# Reading an antibody interface on Rad50, swap by swap

The starting design is an antibody Fv modelled against a largely helical sequence from the DNA repair protein Rad50 of Arcobacteraceae.

Target: MITIQMKLKDIIEKIMIPESKTFLNELDEMINNNTSTDDDLEAKKDMEYFLEELQTILKTIDNNQLNDKEAEEIYEKINFMLEMHHNEHLDNEI

Starting design: VH: EVQLVQSGPEVKKPGASIKVSCRASGYISPLSAITWVRQAPGQGLEWMGWINLKSGESNSAQKFQGRVTMTTDTSTSTAYMEVRSLRSDDTAVYYCARDYSLPYLESQREYWGQGTLVTVSS VL: DIVMTQSPLSLPVTLGQPASISCRSSRGLQSPFGLDFLNWFQQRPGQSPRRLIHNAAIRDSGVPDRFSGSGSRTDFTLKISRVEAEDVGVYYCMQSLRRPKTFGQGTKVEIK

Computed backbone of the complex, before any changes:
């Protein structure tokens, strides 16, 4: 039986975190090459905070402290974010 | 369902401190945060900061750092916000609100307390 | 701090007619995945604020569908398709992308 918590953990670990780290690496390259803007520096901070949020969710799941309703809400939002990223035009992909 | 009940109105003199309480009822997850917002009379809303209700991790707007302290009491599911060295321009209704402590992963519904009027006058 | 500018600041409306409120931010509000971190709040007379819209266009649970949000990046709009008497109050936009979170000045909606 696959629980909603297991589905959420899976999408976070296997998709959301790797995609977030890829974006962060792209920002780090721009900073290291002195081609970054102030907006890129802000986006790096935002992505670092988002990664912390994902880790907090994983810890909450691992401690059996995330109920089904919360897990469903977060899962739906993450899935929506991933669908928007993959299927629609985003400003950072112009 | 979450309900937030705040402490009653208070009148303070300049230089004093005020500690406003916000008691949360209903299910309180480790992801829950209490946000503090104030509203001076006839003015708009001003975000002050937030605190995770179970962990006590907090962050406040830079203009309040140094004289605002946010704390929790997990045994009573209560968040506290203390403003020290009160000035007349601290007169406001202080609100607490509950959402996830995940600013990029907002919940479907945000809950608000009834507000606490703090009047600072000599 | 990101400055949020609303217009109009006062909006007299006729019952049953549409109403529209604009909000502009001093910086783009899109995060890494393209979502706009712009919220709309309603504060009825004598009441606490209530969030109506998050992520620019997503209605909070329990919010009537006559409320809709649109816009992106720096320019956002809240629309009420058919104003009801209970819609009287002050409406605020708020950005939640960067700390400190900041509100617009508010738009007072009144029945004329």
């Amino acid at each position: 039986m696959i629980t909603i918590q297991m589905k959420l953990k899976d999408i976070i670990e296997k998709i959301m975190i790797p995609e977030s780290k890829t974006f962060l690496n792209e920002l780090d390259e721009m900073i290291n090459n002195n081609t970054s803007t102030d907006d890129d520096l802000e986006a790096k901070k935002d992505m670092e905070y988002f990664l912390e949020e994902l880790q907090t969710i994983l810890k909450t799941i691992d401690n059996n402290q995330l109920n089904d309703k919360e897990a469903e809400e977060i899962y739906e939002k993450i899935n929506f974010m991933l669908e928007m990223h993959h299927n629609e035009h985003l400003d950072n992909e112009i | 369902e979450v309900q937030l009940v705040q402490s009653g109105p208070e009148v303070k003199k300049p230089g004093a401190s005020i500690k406003v309480s916000c008691r949360a009822s209903g299910y309180i997850s480790p992801l829950s945060a209490i946000t503090w917002v104030r509203q001076a009379p006839g003015q708009g809303l001003e975000w002050m900061g937030w605190i995770n209700l179970k962990s006590g991790e907090s962050n406040s707007a830079q203009k309040f750092q140094g004289r605002v302290t946010m704390t929790t009491d997990t045994s009573t599911s209560t968040a506290y916000m203390e403003v020290r060295s009160l000035r007349s321009d601290d007169t406001a209704v202080y609100y607490c609100a509950r959402d996830y402590s995940l600013p990029y992963l907002e919940s479907q519904r945000e809950y608000w307390g009834q507000g606490t009027l703090v009047t600072v006058s000599s | 701090d990101i400055v949020m500018t609303q217009s109009p600041l006062s909006l007299p409306v006729t019952l049953g007619q549409p109403a529209s409120i604009s909000c502009r931010s001093s910086r783009g509000l899109q995060s890494p995945f393209g979502l706009d971190f712009l919220n709309w709040f309603q504060q009825r007379p004598g009441q606490s604020p209530r969030r109506l819209i998050h992520n620019a266009a997503i209605r909070d649970s329990g919010v009537p569908d006559r409320f809709s949000g649109s816009g992106s990046r720096t320019d956002f709009t809240l629309k009420i398709s058919r104003v009801e008497a209970e819609d009287v109050g002050v409406y605020y936009c708020m950005q939640s992308l960067r700390r400190p979170k900041t509100f617009g000045q508010g738009t007072k909606v009144e029945i004329k």

Heavy-chain CDR-H3 lies against the target's Phe50, Glu53, Ile57 and Lys77, while CDR-H1 reaches Gln65 and Glu70. The light chain covers target Phe80 and Met81 and pairs with the acidic Glu42 and Asp46.

Every structure here is a model, and each effect on binding comes from a computed score rather than an experiment. Numbering runs sequentially along each chain. Each variant is compared with the parent sequence, the best design up to that point.

## Heavy-chain Leu105Phe

What happens when this CDR-H3 leucine becomes aromatic? The swap is predicted to boost binding, and the variant becomes the parent sequence. Leucine touches target Phe50 and Lys77; phenylalanine adds Glu53, Leu54, Ile57, Ile74, Ile78 and Met81, probably filling a mostly hydrophobic pocket more completely. Next door, heavy-chain Glu106 gains a salt bridge to target Lys77.

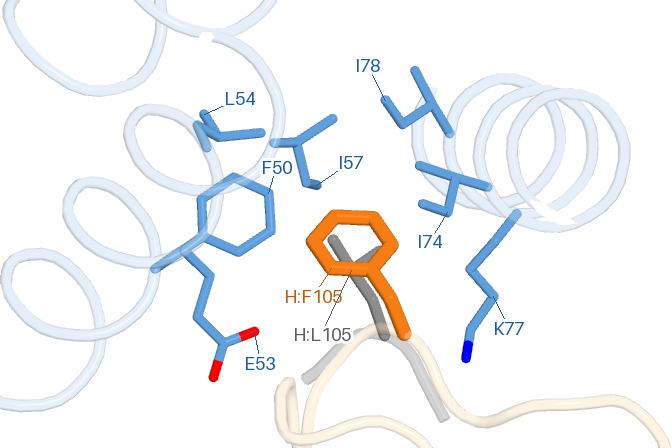
Heavy-chain Leu105Phe among target Phe50, Leu54, Ile57 and Ile78, with the old side chain gray, the new one orange and target residues blue. Only one of the repeated predictions is pictured each time, with dashes for its possible hydrogen bonds; the text goes by what most predictions agree on, which may be fewer bonds.

## Light-chain Phe33Trp

How does a larger ring fare in CDR-L1? Predicted binding holds about level, so the parent sequence stays. Tryptophan keeps target Met16, Phe50, Met81 and His85 and adds Glu19 and Leu82, but wider contact brings no evident benefit.

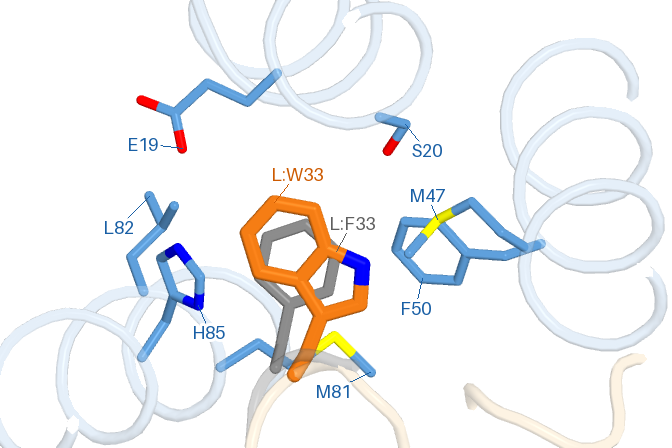
Light-chain Phe33Trp near target Glu19, Phe50, Met81 and His85.

## Light-chain Arg98Tyr

Can tyrosine stand in for arginine in CDR-L3? This variant is inferior by the score and is dropped. Arginine forms salt bridges with target Glu42 and Asp46, whereas tyrosine only grazes Glu42. This acidic patch seems to favor a positive partner.

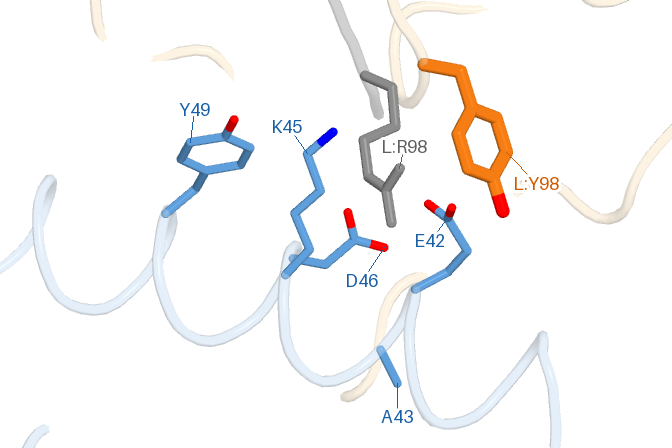
Light-chain Arg98Tyr beside target Glu42 and Asp46.

## Light-chain Ile58Leu

Does side-chain branching matter here in CDR-L2? The score hardly moves, and isoleucine stays. Both isomers rest against target Phe80, which apparently accepts either shape.

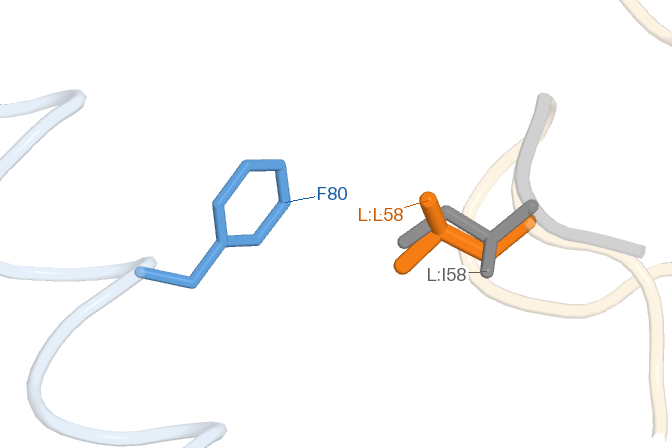
Light-chain Ile58Leu beside target Phe80.

## Heavy-chain Leu31Asn and Ser58Thr

What follows from an amide in CDR-H1 and an extra methyl in CDR-H2? Together they are predicted to impair binding, and neither is kept. Leucine lies against target Leu66, while asparagine merely brushes Thr56, Thr60 and Leu66. Heavy-chain position 58 has no lasting target contact either way. Lost hydrophobic packing is a plausible cause, though neither swap is tested alone.

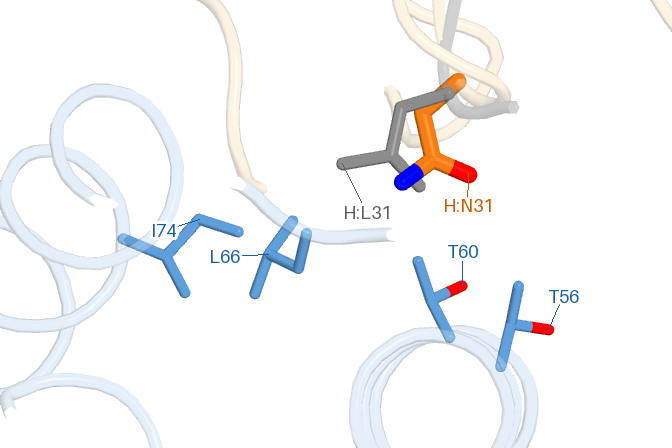
Heavy-chain Leu31Asn near target Thr56, Thr60 and Leu66.

## Heavy-chain Phe105Leu and light-chain Leu35Phe

Suppose CDR-H3 gives up a ring and CDR-L1 acquires one: what then? The variant is far inferior by the score and is discarded. Heavy-chain Leu105 retains only target Phe50, Lys77 and Met81. Light-chain Phe35 keeps target Phe80, Met81 and Met84 but loses Lys77. The underfilled pocket probably costs something, and the light-chain swap may add to it.

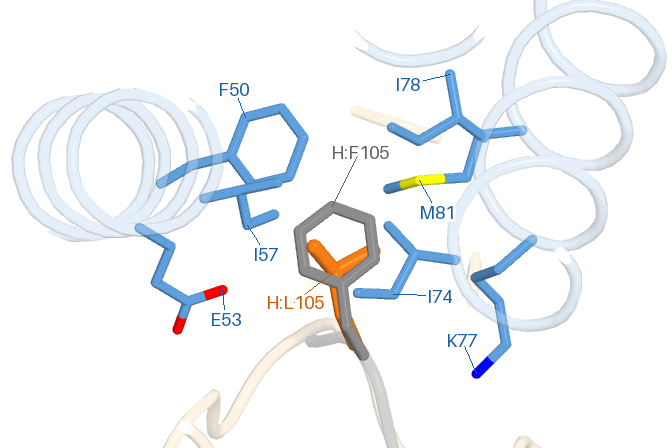
Heavy-chain Phe105Leu among target Phe50, Ile57, Lys77 and Met81.

## Light-chain Ala57Met

What does a longer side chain do at this CDR-L2 position? Predicted binding is essentially unchanged, and alanine remains. Neither residue holds a steady contact with the target, so the added length seems to go unused.

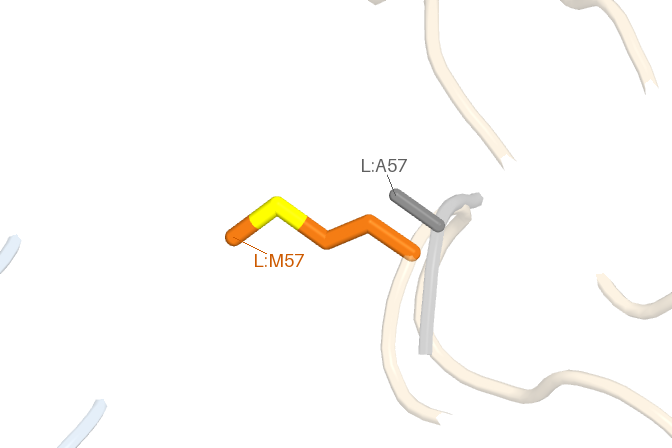
Light-chain Ala57Met, with no target residue close enough to draw.

## Heavy-chain Phe105Leu and light-chain Phe33Tyr

How does the CDR-H3 leucine do alongside a CDR-L1 tyrosine? The pair is predicted to diminish binding and is set aside. Light-chain Tyr33 gains a hydrogen bond to target Glu19 and contact with Leu82, but leaves Phe50. Heavy-chain Leu105 touches only target Phe50, again suggesting a poorly filled pocket; the tyrosine's own effect is unresolved.

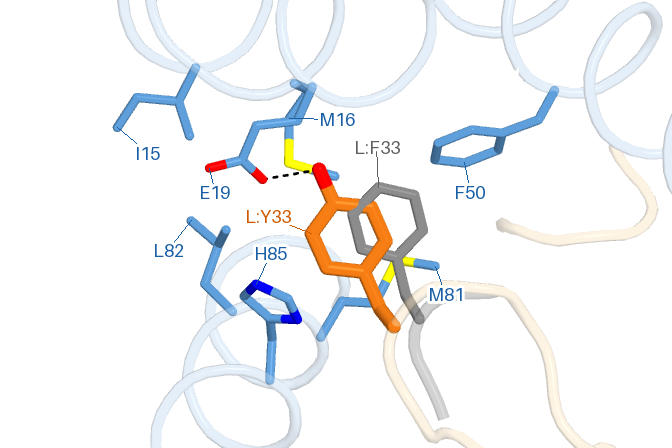
Light-chain Phe33Tyr near target Met16, Glu19 and Phe50.

## Heavy-chain Ser29Ile and Glu106Asn

What if CDR-H1 loses a hydroxyl and CDR-H3 a charge? By the score this variant is inferior, so the parent sequence stands. Isoleucine touches target Glu70 but cannot make serine's hydrogen bond. Asparagine replaces the salt bridge to target Lys77 with a hydrogen bond. Either change could be responsible.

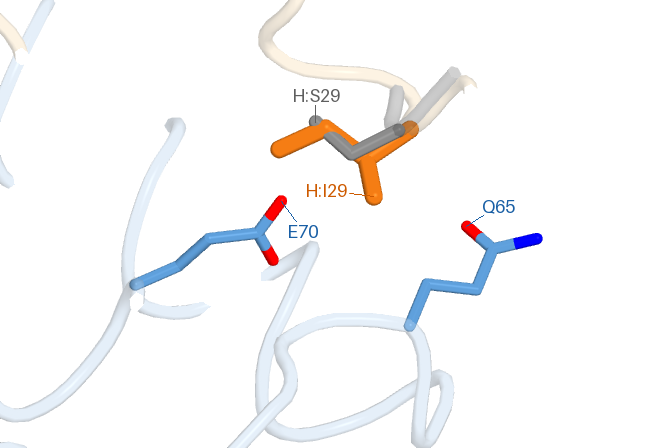
Heavy-chain Ser29Ile beside target Gln65 and Glu70.

## Heavy-chain Ser29Thr and Glu106Asp

And with threonine and aspartate at those positions? The variant scores about the same and is not adopted. Threonine still hydrogen-bonds to target Glu70, and aspartate still pairs with Lys77. Preserving the hydroxyl and the charge may be why these shapes are tolerated.

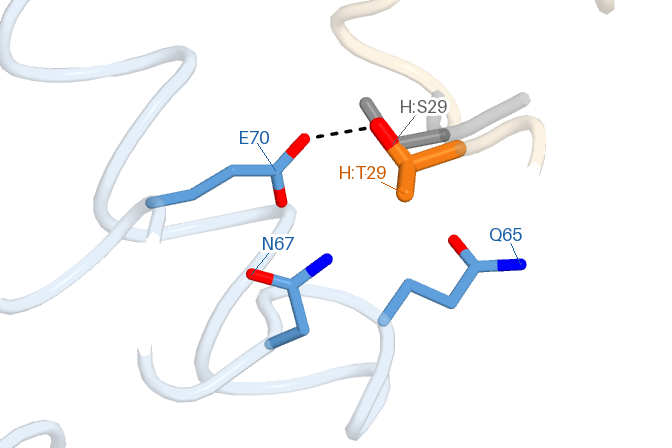
Heavy-chain Ser29Thr near target Asn67 and Glu70.

## Heavy-chain Tyr27Trp

What comes of enlarging this CDR-H1 ring? No real change in binding is predicted, and tyrosine is retained. Tryptophan lies on target Asn67 as tyrosine does and adds a hydrogen bond to Glu70, without apparent reward.

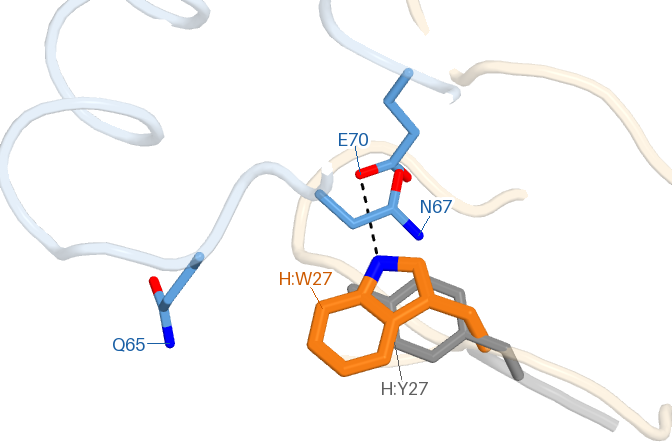
Heavy-chain Tyr27Trp near target Asn67 and Glu70.

## Heavy-chain Tyr27Glu

How about an acid in place of that ring? The score is again level, leaving the parent sequence in place. Glutamate scarcely reaches target Asn67. With such different residues scoring alike, this position probably contributes little.

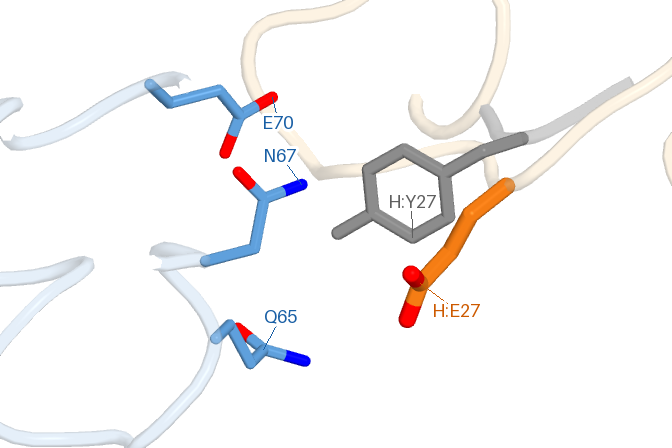
Heavy-chain Tyr27Glu near target Gln65 and Asn67.

## Heavy-chain Ser29His

Can histidine take over from serine in CDR-H1? It is predicted to impair binding, so serine stays. The hydrogen bond to target Glu70 survives, but heavy-chain Leu31 loses target Leu66, and contacts with target Lys77 thin out. Bulk may unsettle the fit, consistent with the results for threonine and isoleucine.

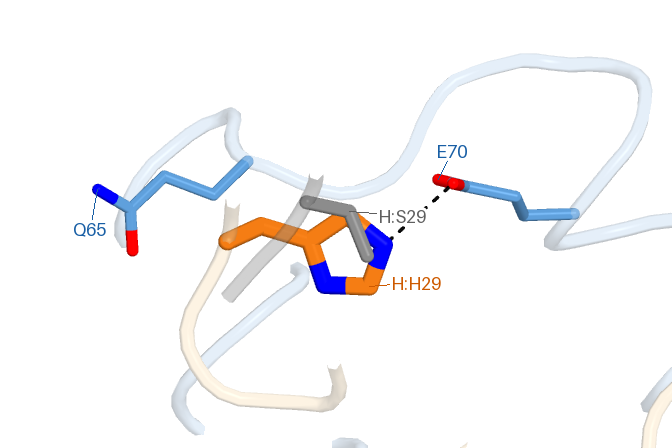
Heavy-chain Ser29His beside target Gln65 and Glu70.

## Heavy-chain Tyr100Arg and Pro103Lys

What do two positive charges do in CDR-H3? This variant is superior by the score and becomes the parent sequence. Tyrosine touches target Glu70 and hydrogen-bonds to Glu73; arginine forms salt bridges with both and contacts Ile74. Where proline rests on target Glu53, lysine lies against Tyr49 and hydrogen-bonds to Glu53 through its backbone, which proline cannot do as a donor. Both changes plausibly suit this acidic surface, and the credit cannot be divided.

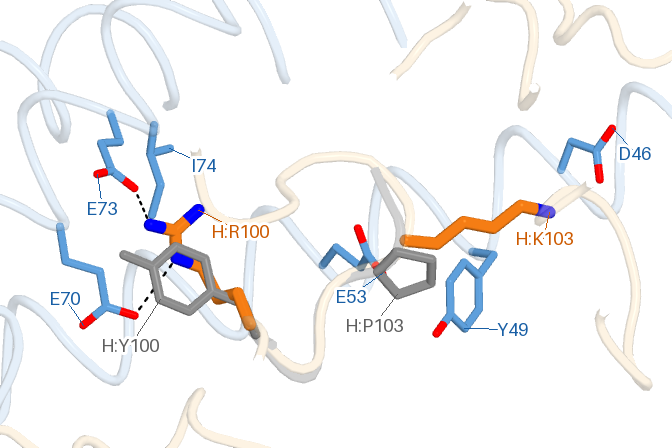
Heavy-chain Tyr100Arg and Pro103Lys with target Tyr49, Glu53, Glu70 and Glu73.

## Light-chain Phe33Trp on the new parent sequence

How does tryptophan behave in this setting? Predicted binding barely shifts, and the swap is not kept. Phenylalanine now touches target Met47 and Phe50; tryptophan adds Met16, Met81, Leu82 and His85. Light-chain Leu35 loses target Met84, which might offset the gain.

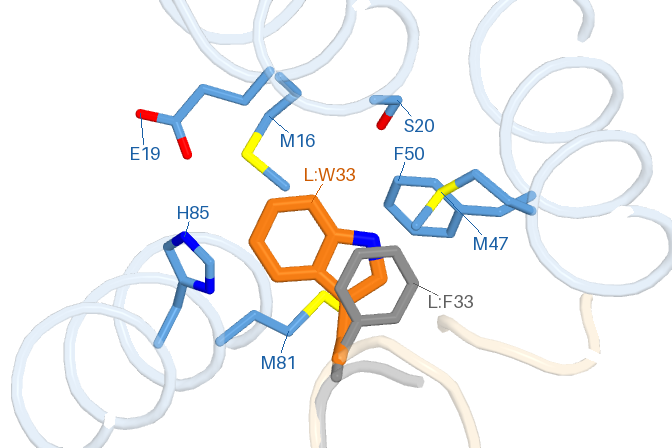
Light-chain Phe33Trp near target Met16, Met47, Phe50 and His85.

## Light-chain Phe33Trp and Ile58Leu

What happens when these two swaps are combined? The variant roughly ties with the parent sequence, which is retained. Tryptophan again spreads widely, also reaching target Glu19, and leucine adds target Lys77 to Phe80. The longer contact list does not explain the flat result.

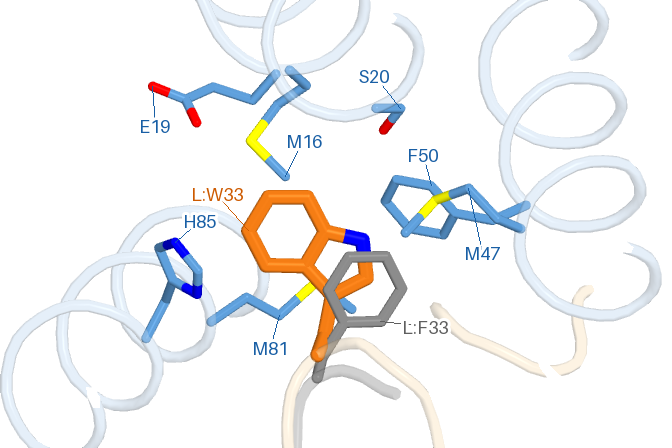
Light-chain Phe33Trp in the double variant, near target Glu19, Met47 and Phe50.

## What the target favors

The best design carries heavy-chain Tyr100Arg, Pro103Lys and Leu105Phe. Its interface is confidently modelled, and it is far superior to the start by the score.

Final design: VH: EVQLVQSGPEVKKPGASIKVSCRASGYISPLSAITWVRQAPGQGLEWMGWINLKSGESNSAQKFQGRVTMTTDTSTSTAYMEVRSLRSDDTAVYYCARDRSLKYFESQREYWGQGTLVTVSS VL: DIVMTQSPLSLPVTLGQPASISCRSSRGLQSPFGLDFLNWFQQRPGQSPRRLIHNAAIRDSGVPDRFSGSGSRTDFTLKISRVEAEDVGVYYCMQSLRRPKTFGQGTKVEIK

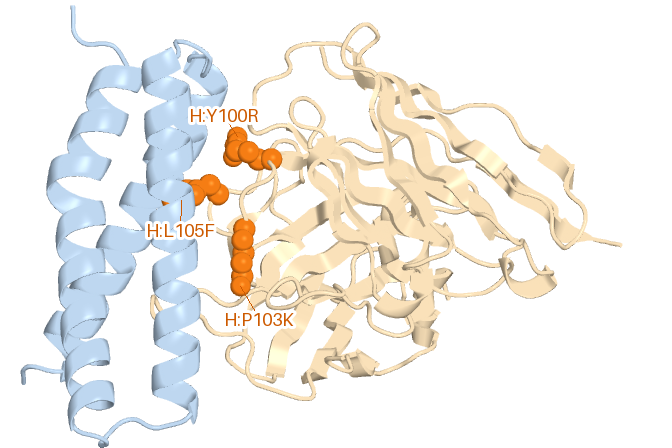
The final complex, with the target pale blue, the binder pale orange and side chains that differ from the start as orange spheres.

The predictions favor phenylalanine at heavy-chain 105, filling the pocket between target Phe50, Ile57 and Ile78. Around it they favor complementary charges: light-chain Arg98 against target Glu42 and Asp46, and heavy-chain Arg100 against target Glu70 and Glu73, the latter supported only together with heavy-chain Lys103. Paired swaps also suggest keeping an acid at heavy-chain 106 for target Lys77, a small hydroxyl residue at heavy-chain 29 and a hydrophobic one at heavy-chain 31.

The modelled results argue against shrinking heavy-chain 105, removing the charge at light-chain 98 or adding much bulk at heavy-chain 29. Swaps confined to heavy-chain 27 or light-chain 33, 57 and 58 change the score little, even when they add contacts.